# Shaping a minibinder against nicotinamide-nucleotide amidase

The target is nicotinamide-nucleotide amidase from Betaproteobacteria. Its site centres on a helix with a hydrophobic face and charged residues toward either end.

Target sequence: MTAVPGSSAWYERGYITYSNAAKREMLGVQQATLDRYGAVSPQTAQEMAIGALNRSHAQISVSITGIAGPDGGTATKPVGMVCFAWAAQDDLVQQETRYFTGDREAVRRQAVATALQGILRILDNATAVA

Starting minibinder, 88 residues: SEEEAERRIFEASRRRAREVIEELRSGGSRSELEKARRVMRFLFELWKAVLLGGEPSLTPRAKTRLFVRAAREFLRAYLRLMEEEARQ

Predicted starting complex, target first:
Amino acid sequence: MTAVPGSSAWYERGYITYSNAAKREMLGVQQATLDRYGAVSPQTAQEMAIGALNRSHAQISVSITGIAGPDGGTATKPVGMVCFAWAAQDDLVQQETRYFTGDREAVRRQAVATALQGILRILDNATAVA
Amino acid sequence: SEEEAERRIFEASRRRAREVIEELRSGGSRSELEKARRVMRFLFELWKAVLLGGEPSLTPRAKTRLFVRAAREFLRAYLRLMEEEARQ
Repeated sequence: MTAVPGSSAWYERGYITYSNAAKREMLGVQQATLDRYGAVSPQTAQEMAIGALNRSHAQISVSITGIAGPDGGTATKPVGMVCFAWAAQDDLVQQETRYFTGDREAVRRQAVATALQGILRILDNATAVA
Repeated sequence: SEEEAERRIFEASRRRAREVIEELRSGGSRSELEKARRVMRFLFELWKAVLLGGEPSLTPRAKTRLFVRAAREFLRAYLRLMEEEARQ
């Protein structure tokens, strides 16, 4: 199953965790990144997306790490903060940080929409590379 | 012809995409993550059907173009569905 192309392996496996050990062991996120920037950060999201791409042989990957609430926020990382990264073949990496409003389900819905919009953006650019 | 094969495969992809959108619309008990997983599984199924399907009339470039067209249309339809559900 893990040899199957595409970015769906990350979502289908449920790598959305608060556990730093899982991020390191499953996706190859470096301990220094987690120590310096935290699990919810652009840097961690980027390493998650690259790790998912490399481990799955996928053509496109997306990572989402964030704080949907109602708990878990801090002064510098409030509830609603979500970091995204997209990785694709040929060293394409994009990242985005958003601050969503609403309850936990609204934050998750907006995060899913943002992740899919990023995949669409990469697909739109694929004909320019080919 | 390549044009005929591309048209045929694209229309088949559109029919399948519409079926998946209706499945997601009627599956109101699914969580947002479960729906997202179904979306990603369809994109993978589409990728396999188009790029690995062995259609001799299509070049790899034409297969890529076909996949991108079908995937874009599907994702836009799903994002519209999400927007509609958020307004309810």

The binder begins with helices 2 and 3 against the site, covering target Val112, Leu116, Ile119, Leu120 and Leu123 between salt bridges to target Arg109 and Asp124. All structures and binding effects here are computed, not measured. Each design mutates the best binder so far, called the parent sequence, and is compared with it.

## 1. V39I

What does one extra methyl group in helix 2 do? V39I is predicted to impair binding. Binder Val39 rests against target Leu116, whereas the isoleucine design cannot be placed reliably, perhaps because space there is tight. Valine stays.

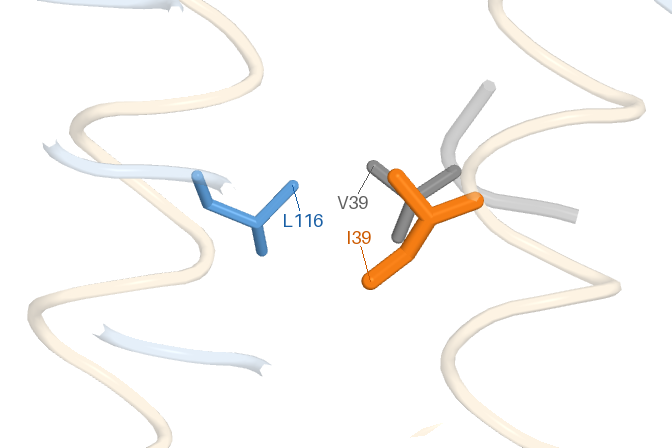
V39I beside target Leu116, with the old side chain gray, the new one orange and the target blue. Each close-up shows one of several predicted models, with close polar atoms joined by dashes; a bond that most other predictions lack is treated as absent in the text.

## 2. E32D+Y78N

Can helices 2 and 3 each take a shorter side chain? E32D+Y78N underperforms in silico and is dropped. Binder Glu32 forms a salt bridge with target Arg109, and binder Tyr78 covers target Leu116. The replacements may fall short of these partners, but the design has no dependable pose to confirm it.

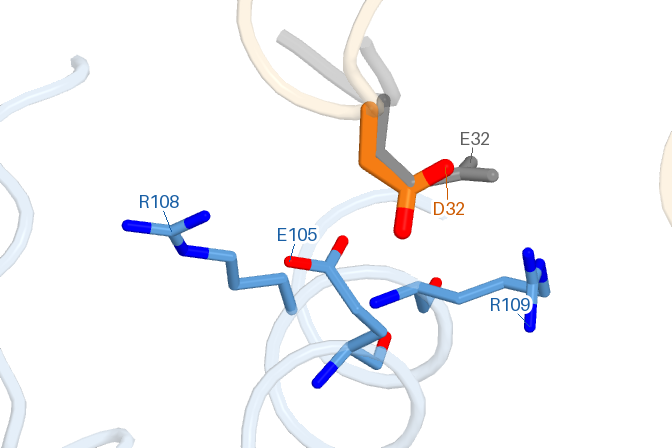
E32D near target Glu105, Arg108 and Arg109.

## 3. F67V

What if a ring in helix 3 gives way to valine? F67V is predicted to improve binding greatly and becomes the parent sequence. Binder Phe67 only grazes target Leu123, and valine makes no lasting contact. The binder shifts, however: its Arg72 gains packing and a hydrogen bond with target Thr127, and its Leu75 reaches target Ile119. The benefit seems indirect and may depend on the surrounding sequence.

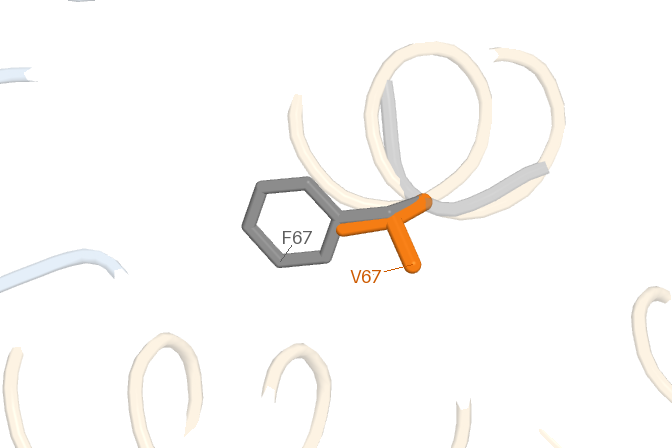
F67V, with the old binder laid onto the new pose.

## 4. K35R+V67F

Suppose the ring returns, along with an arginine in helix 2? K35R+V67F is far less likely to bind, by the model, and is set aside. Neither binder Lys35 nor Val67 holds the target steadily, yet the design has no reliable placement. The contacts do not explain this, and either mutation could contribute.

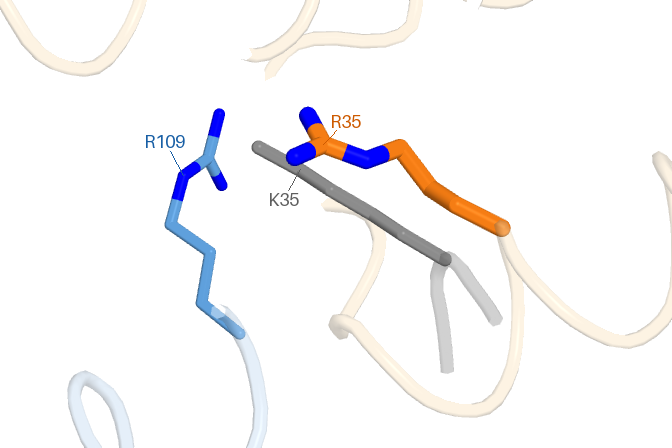
K35R near target Arg109.

## 5. A71E+L81I

How does helix 3 respond to a new acid and a leucine isomer? A71E+L81I is expected to reduce affinity, so neither mutation is kept. Binder Ala71 and Leu81 brush target Leu123 and Arg109, respectively. In the shifted pose, Glu71 pairs with target Arg13 and binder Phe44 leans on it too, but Ile81 has no steady partner and binder Met82 leaves target Arg109. A new salt bridge may not repay disturbed packing.

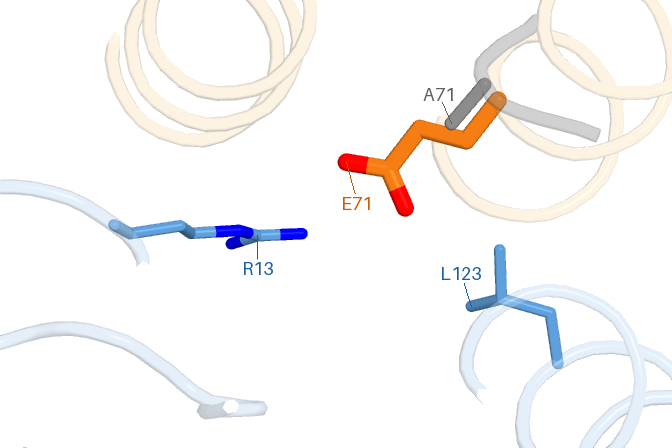
A71E with target Arg13 and Leu123.

## 6. W47F+R72I

What about a smaller ring in helix 2 and one less charge in helix 3? W47F+R72I underperforms in silico and is discarded. Binder Trp47 lies against target Gln59, a contact phenylalanine loses. Ile72 still meets target Leu120, Leu123 and Asp124, but cannot supply arginine's salt bridge to Asp124 or hydrogen bond to Thr127. Either loss could matter.

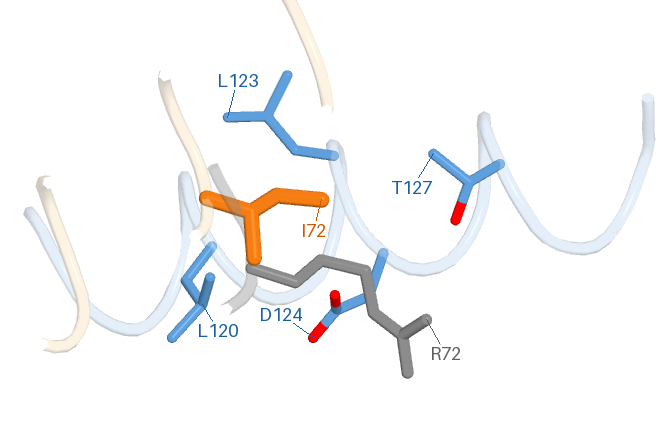
R72I among target Leu120, Leu123, Asp124 and Thr127.

## 7. R37F

Does trading a charge for a ring in helix 2 matter? R37F leaves predicted binding about the same, and the parent sequence stands. Binder Arg37 has no steady partner, while Phe37 reaches target Gly14 and Ile16 as the pose moves. Added contact alone is evidently not enough.

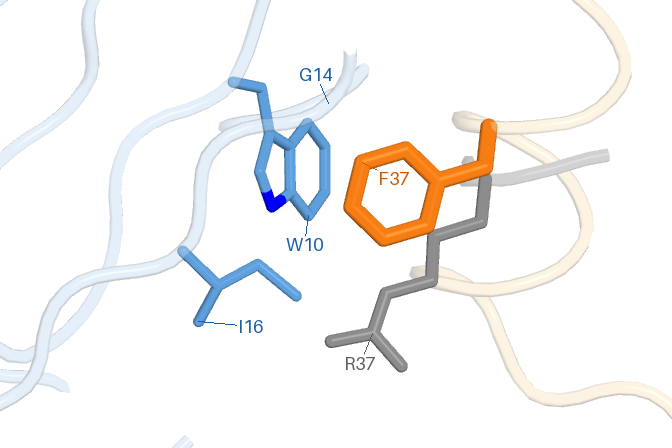
R37F near target Trp10, Gly14 and Ile16.

## 8. E32H+L33F

What happens when neighbours in helix 2 both become rings? E32H+L33F is expected to enhance affinity, and both mutations join the parent sequence.

Binder His32 gives up glutamate's salt bridge to target Arg109, but packs there and against Val112, and hydrogen-bonds to target Glu105. Where binder Leu33 merely skims target Arg108, Phe33 nestles among target Ser8, Trp10, Ile64, Arg108 and Val112. Its broad ring plausibly fills this patch better, though the mutations are not tested separately. The accompanying shift costs binder Arg72 its hydrogen bond to target Thr127.

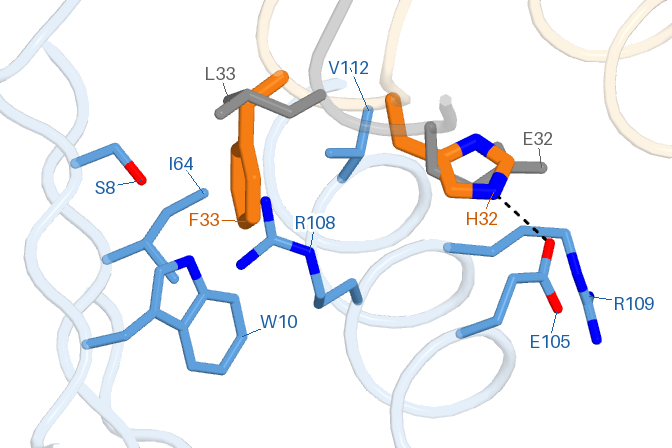
E32H+L33F with target Ser8, Trp10, Ile64, Glu105, Arg108, Arg109 and Val112.

## 9. F44N+R72Y

Can helix 2 lose a ring while helix 3 gains one? F44N+R72Y is predicted to impair binding severely and is rejected. Binder Phe44 touches target Thr2, while binder Arg72 lies along target Leu120, Leu123 and Thr127 and pairs with Asp124. No convincing pose emerges afterward. The lost charge pair is a plausible cause, although Asn44 may contribute.

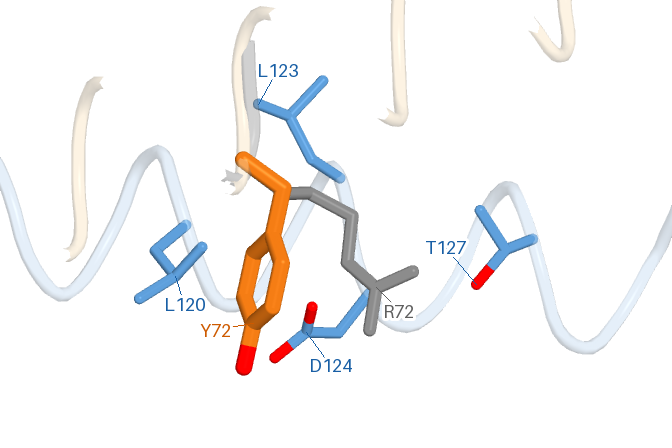
R72Y laid onto the earlier pose, beside target Leu120, Leu123, Asp124 and Thr127.

## 10. L75E+L79K

How do opposite charges fare in place of leucines in helix 3? L75E+L79K underperforms badly in silico, so the leucines remain. Binder Leu75 covers target Leu116, Ile119 and Leu120, and binder Leu79 meets target Ala113, Leu116 and Gln117. The charged design finds no trustworthy placement, probably because burying charges on this largely nonpolar face strips their water without compensation.

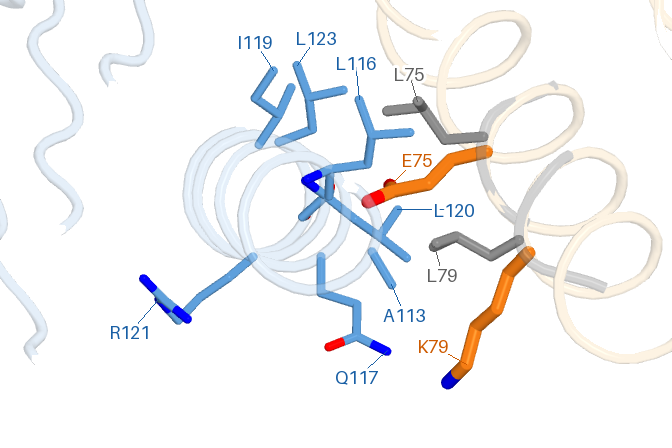
L75E+L79K laid onto the earlier pose, near target Ala113, Leu116, Gln117, Ile119 and Leu120.

## 11. F33R+M82E

And if the charges are split between helices 2 and 3? By the model, F33R+M82E is much less likely to bind, and it is dropped. Binder Phe33 occupies the patch by target Trp10, and binder Met82 covers target Arg109, Val112 and Ala113. The new pose is uncertain, but lost hydrophobic packing is a likely cost, and target Arg108 may repel binder Arg33.

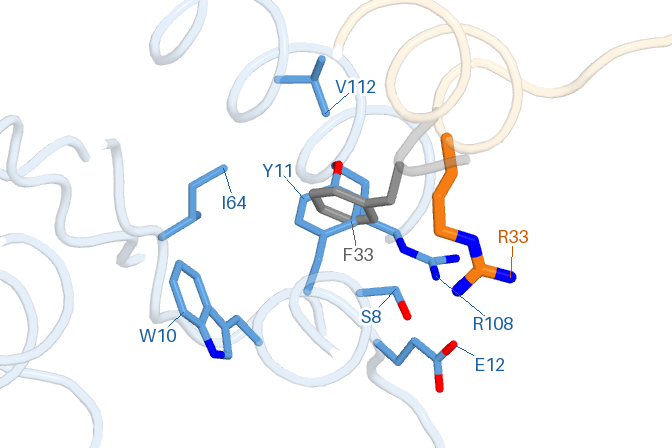
F33R near target Trp10, Ile64, Arg108 and Val112.

## 12. R37F+F44G

What if helix 2 gains a ring at one position and sheds one at another? R37F+F44G outperforms the parent sequence in silico and replaces it. Binder Arg37's contact with target Pro5 gives way to a glancing one between Phe37 and target Ser7, and Gly44 loses phenylalanine's contact with target Thr2. Binder Arg72 gains packing against target Asp124. These changes hardly explain the result, and R37F was tried alone only in an earlier parent sequence, so the credit cannot be divided.

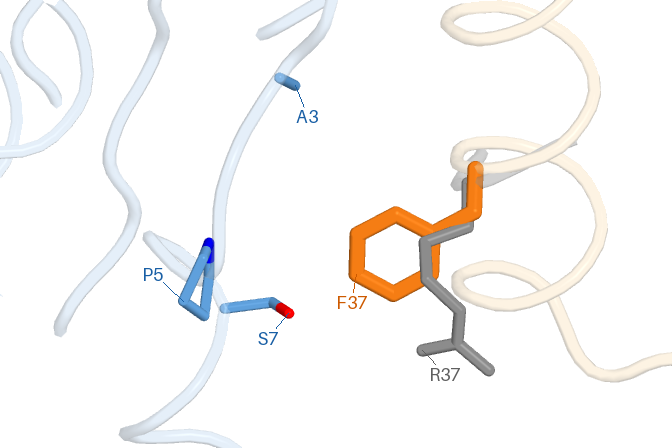
R37F near target Ala3, Pro5 and Ser7.

## 13. R65Y+L79A

What follows from a tyrosine and an alanine in helix 3? R65Y+L79A is expected to reduce affinity sharply and is not kept. Binder Arg65 has no stable target contact, whereas binder Leu79 spans target Ala113, Leu116 and Gln117. Alanine probably leaves a gap, but the design lacks a reliable pose and Tyr65 cannot be cleared.

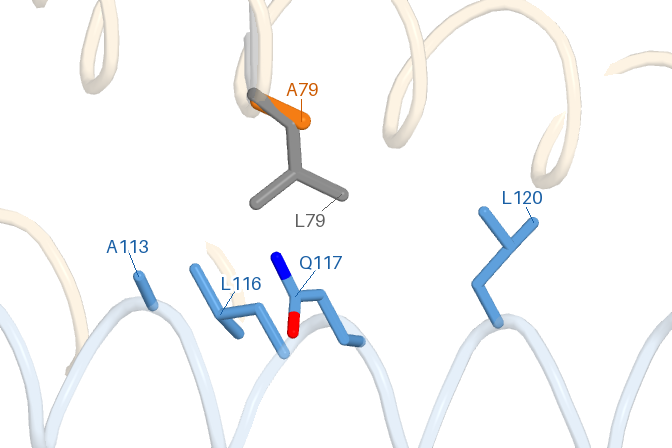
L79A with target Ala113, Leu116, Gln117 and Leu120.

## 14. F33L+R72Y

Suppose leucine returns to helix 2 while tyrosine enters helix 3? F33L+R72Y underperforms by a wide margin in silico and is discarded. Binder Leu33 loses the ring's contacts with target Trp10, Arg108 and Val112, only brushing Ile16. Binder Tyr72 touches target Leu120 and Asp124 without a salt bridge.

As the binder moves, its Phe37 settles on target Pro5, Gly14 and Ile16, but its Val39 and Leu75 leave target Leu116, and its Arg76 loses a salt bridge to target Asp124. Peripheral packing seems a poor substitute for central contacts.

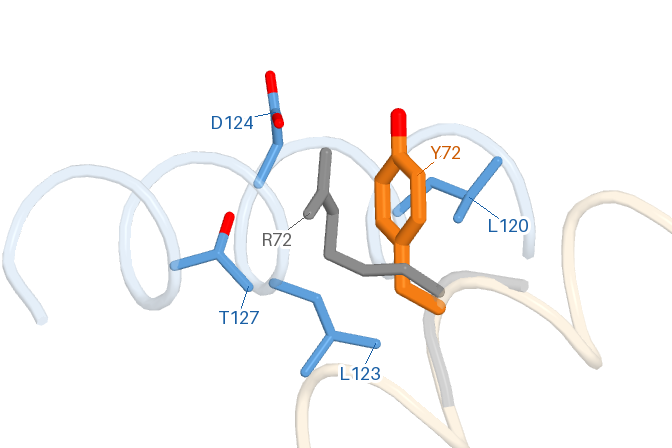
R72Y with target Leu120, Leu123, Asp124 and Thr127.

## 15. H32E+F33L

What if both neighbours in helix 2 revert? H32E+F33L is predicted to impair binding, so the rings stay. Binder Glu32 and Glu85 regain salt bridges to target Arg109, but Glu32 puts a negative charge near target Glu105, where histidine made a hydrogen bond. Binder Leu33 leaves the target's Trp10 patch to skim Glu12 and Arg13, and binder Ala86 slips off target Arg109. Repulsion and poorer packing may both count.

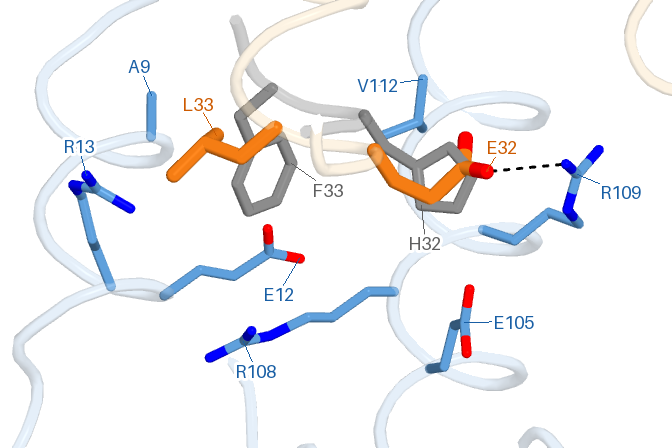
H32E+F33L near target Glu12, Arg13, Glu105, Arg108, Arg109 and Val112.

## 16. V67F

What does restoring the ring in helix 3 do by itself? V67F performs about the same in silico, and valine is retained. Unlike valine, binder Phe67 grazes target Leu123. The pose shifts, bringing binder Phe33 to target Met1 and binder Phe37 to target Pro5, while binder Arg72 loses packing against target Asp124 and Thr127. Valine's large advantage in design 3 thus appears to depend on context.

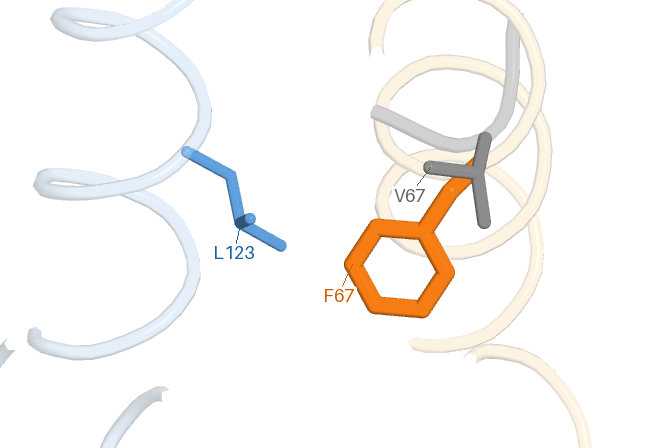
V67F beside target Leu123.

## What the predictions favor

The best binder is design 12, which carries E32H+L33F+R37F+F44G+F67V. It far outperforms the start in silico, and its interface is predicted with confidence.

Final sequence: SEEEAERRIFEASRRRAREVIEELRSGGSRSHFEKAFRVMRFLGELWKAVLLGGEPSLTPRAKTRLVVRAAREFLRAYLRLMEEEARQ

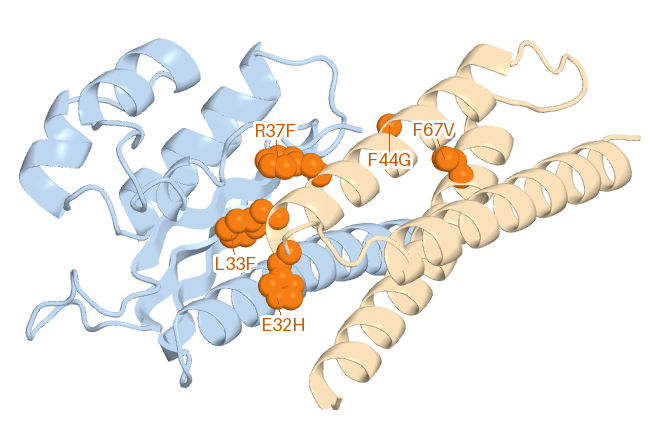
The final complex, with the target pale blue, the binder pale orange and side chains that differ from the start as orange spheres.

The predictions favor a hydrophobic centre, with binder Ala36, Val39, Met40, Val68, Leu75, Tyr78, Leu79 and Met82 covering the target helix from Val112 to Leu123. At one end, they favor binder His32 hydrogen-bonding to target Glu105, together with aromatic Phe33 against target Trp10, Arg108 and Val112. At the other, binder Arg72 and Arg76 offer both packing and positive charge around target Leu120 and Asp124, while the large ring of binder Trp47 reaches target Gln59.

Small residues at binder positions 44 and 67 accompany predicted gains without steady contact, so they need judging in each new sequence. The model disfavors isoleucine at binder position 39 and, on the evidence of paired mutations, charged or shortened side chains in the hydrophobic centre, replacement of Phe33 or Arg72, and new peripheral contacts that come at the expense of central packing.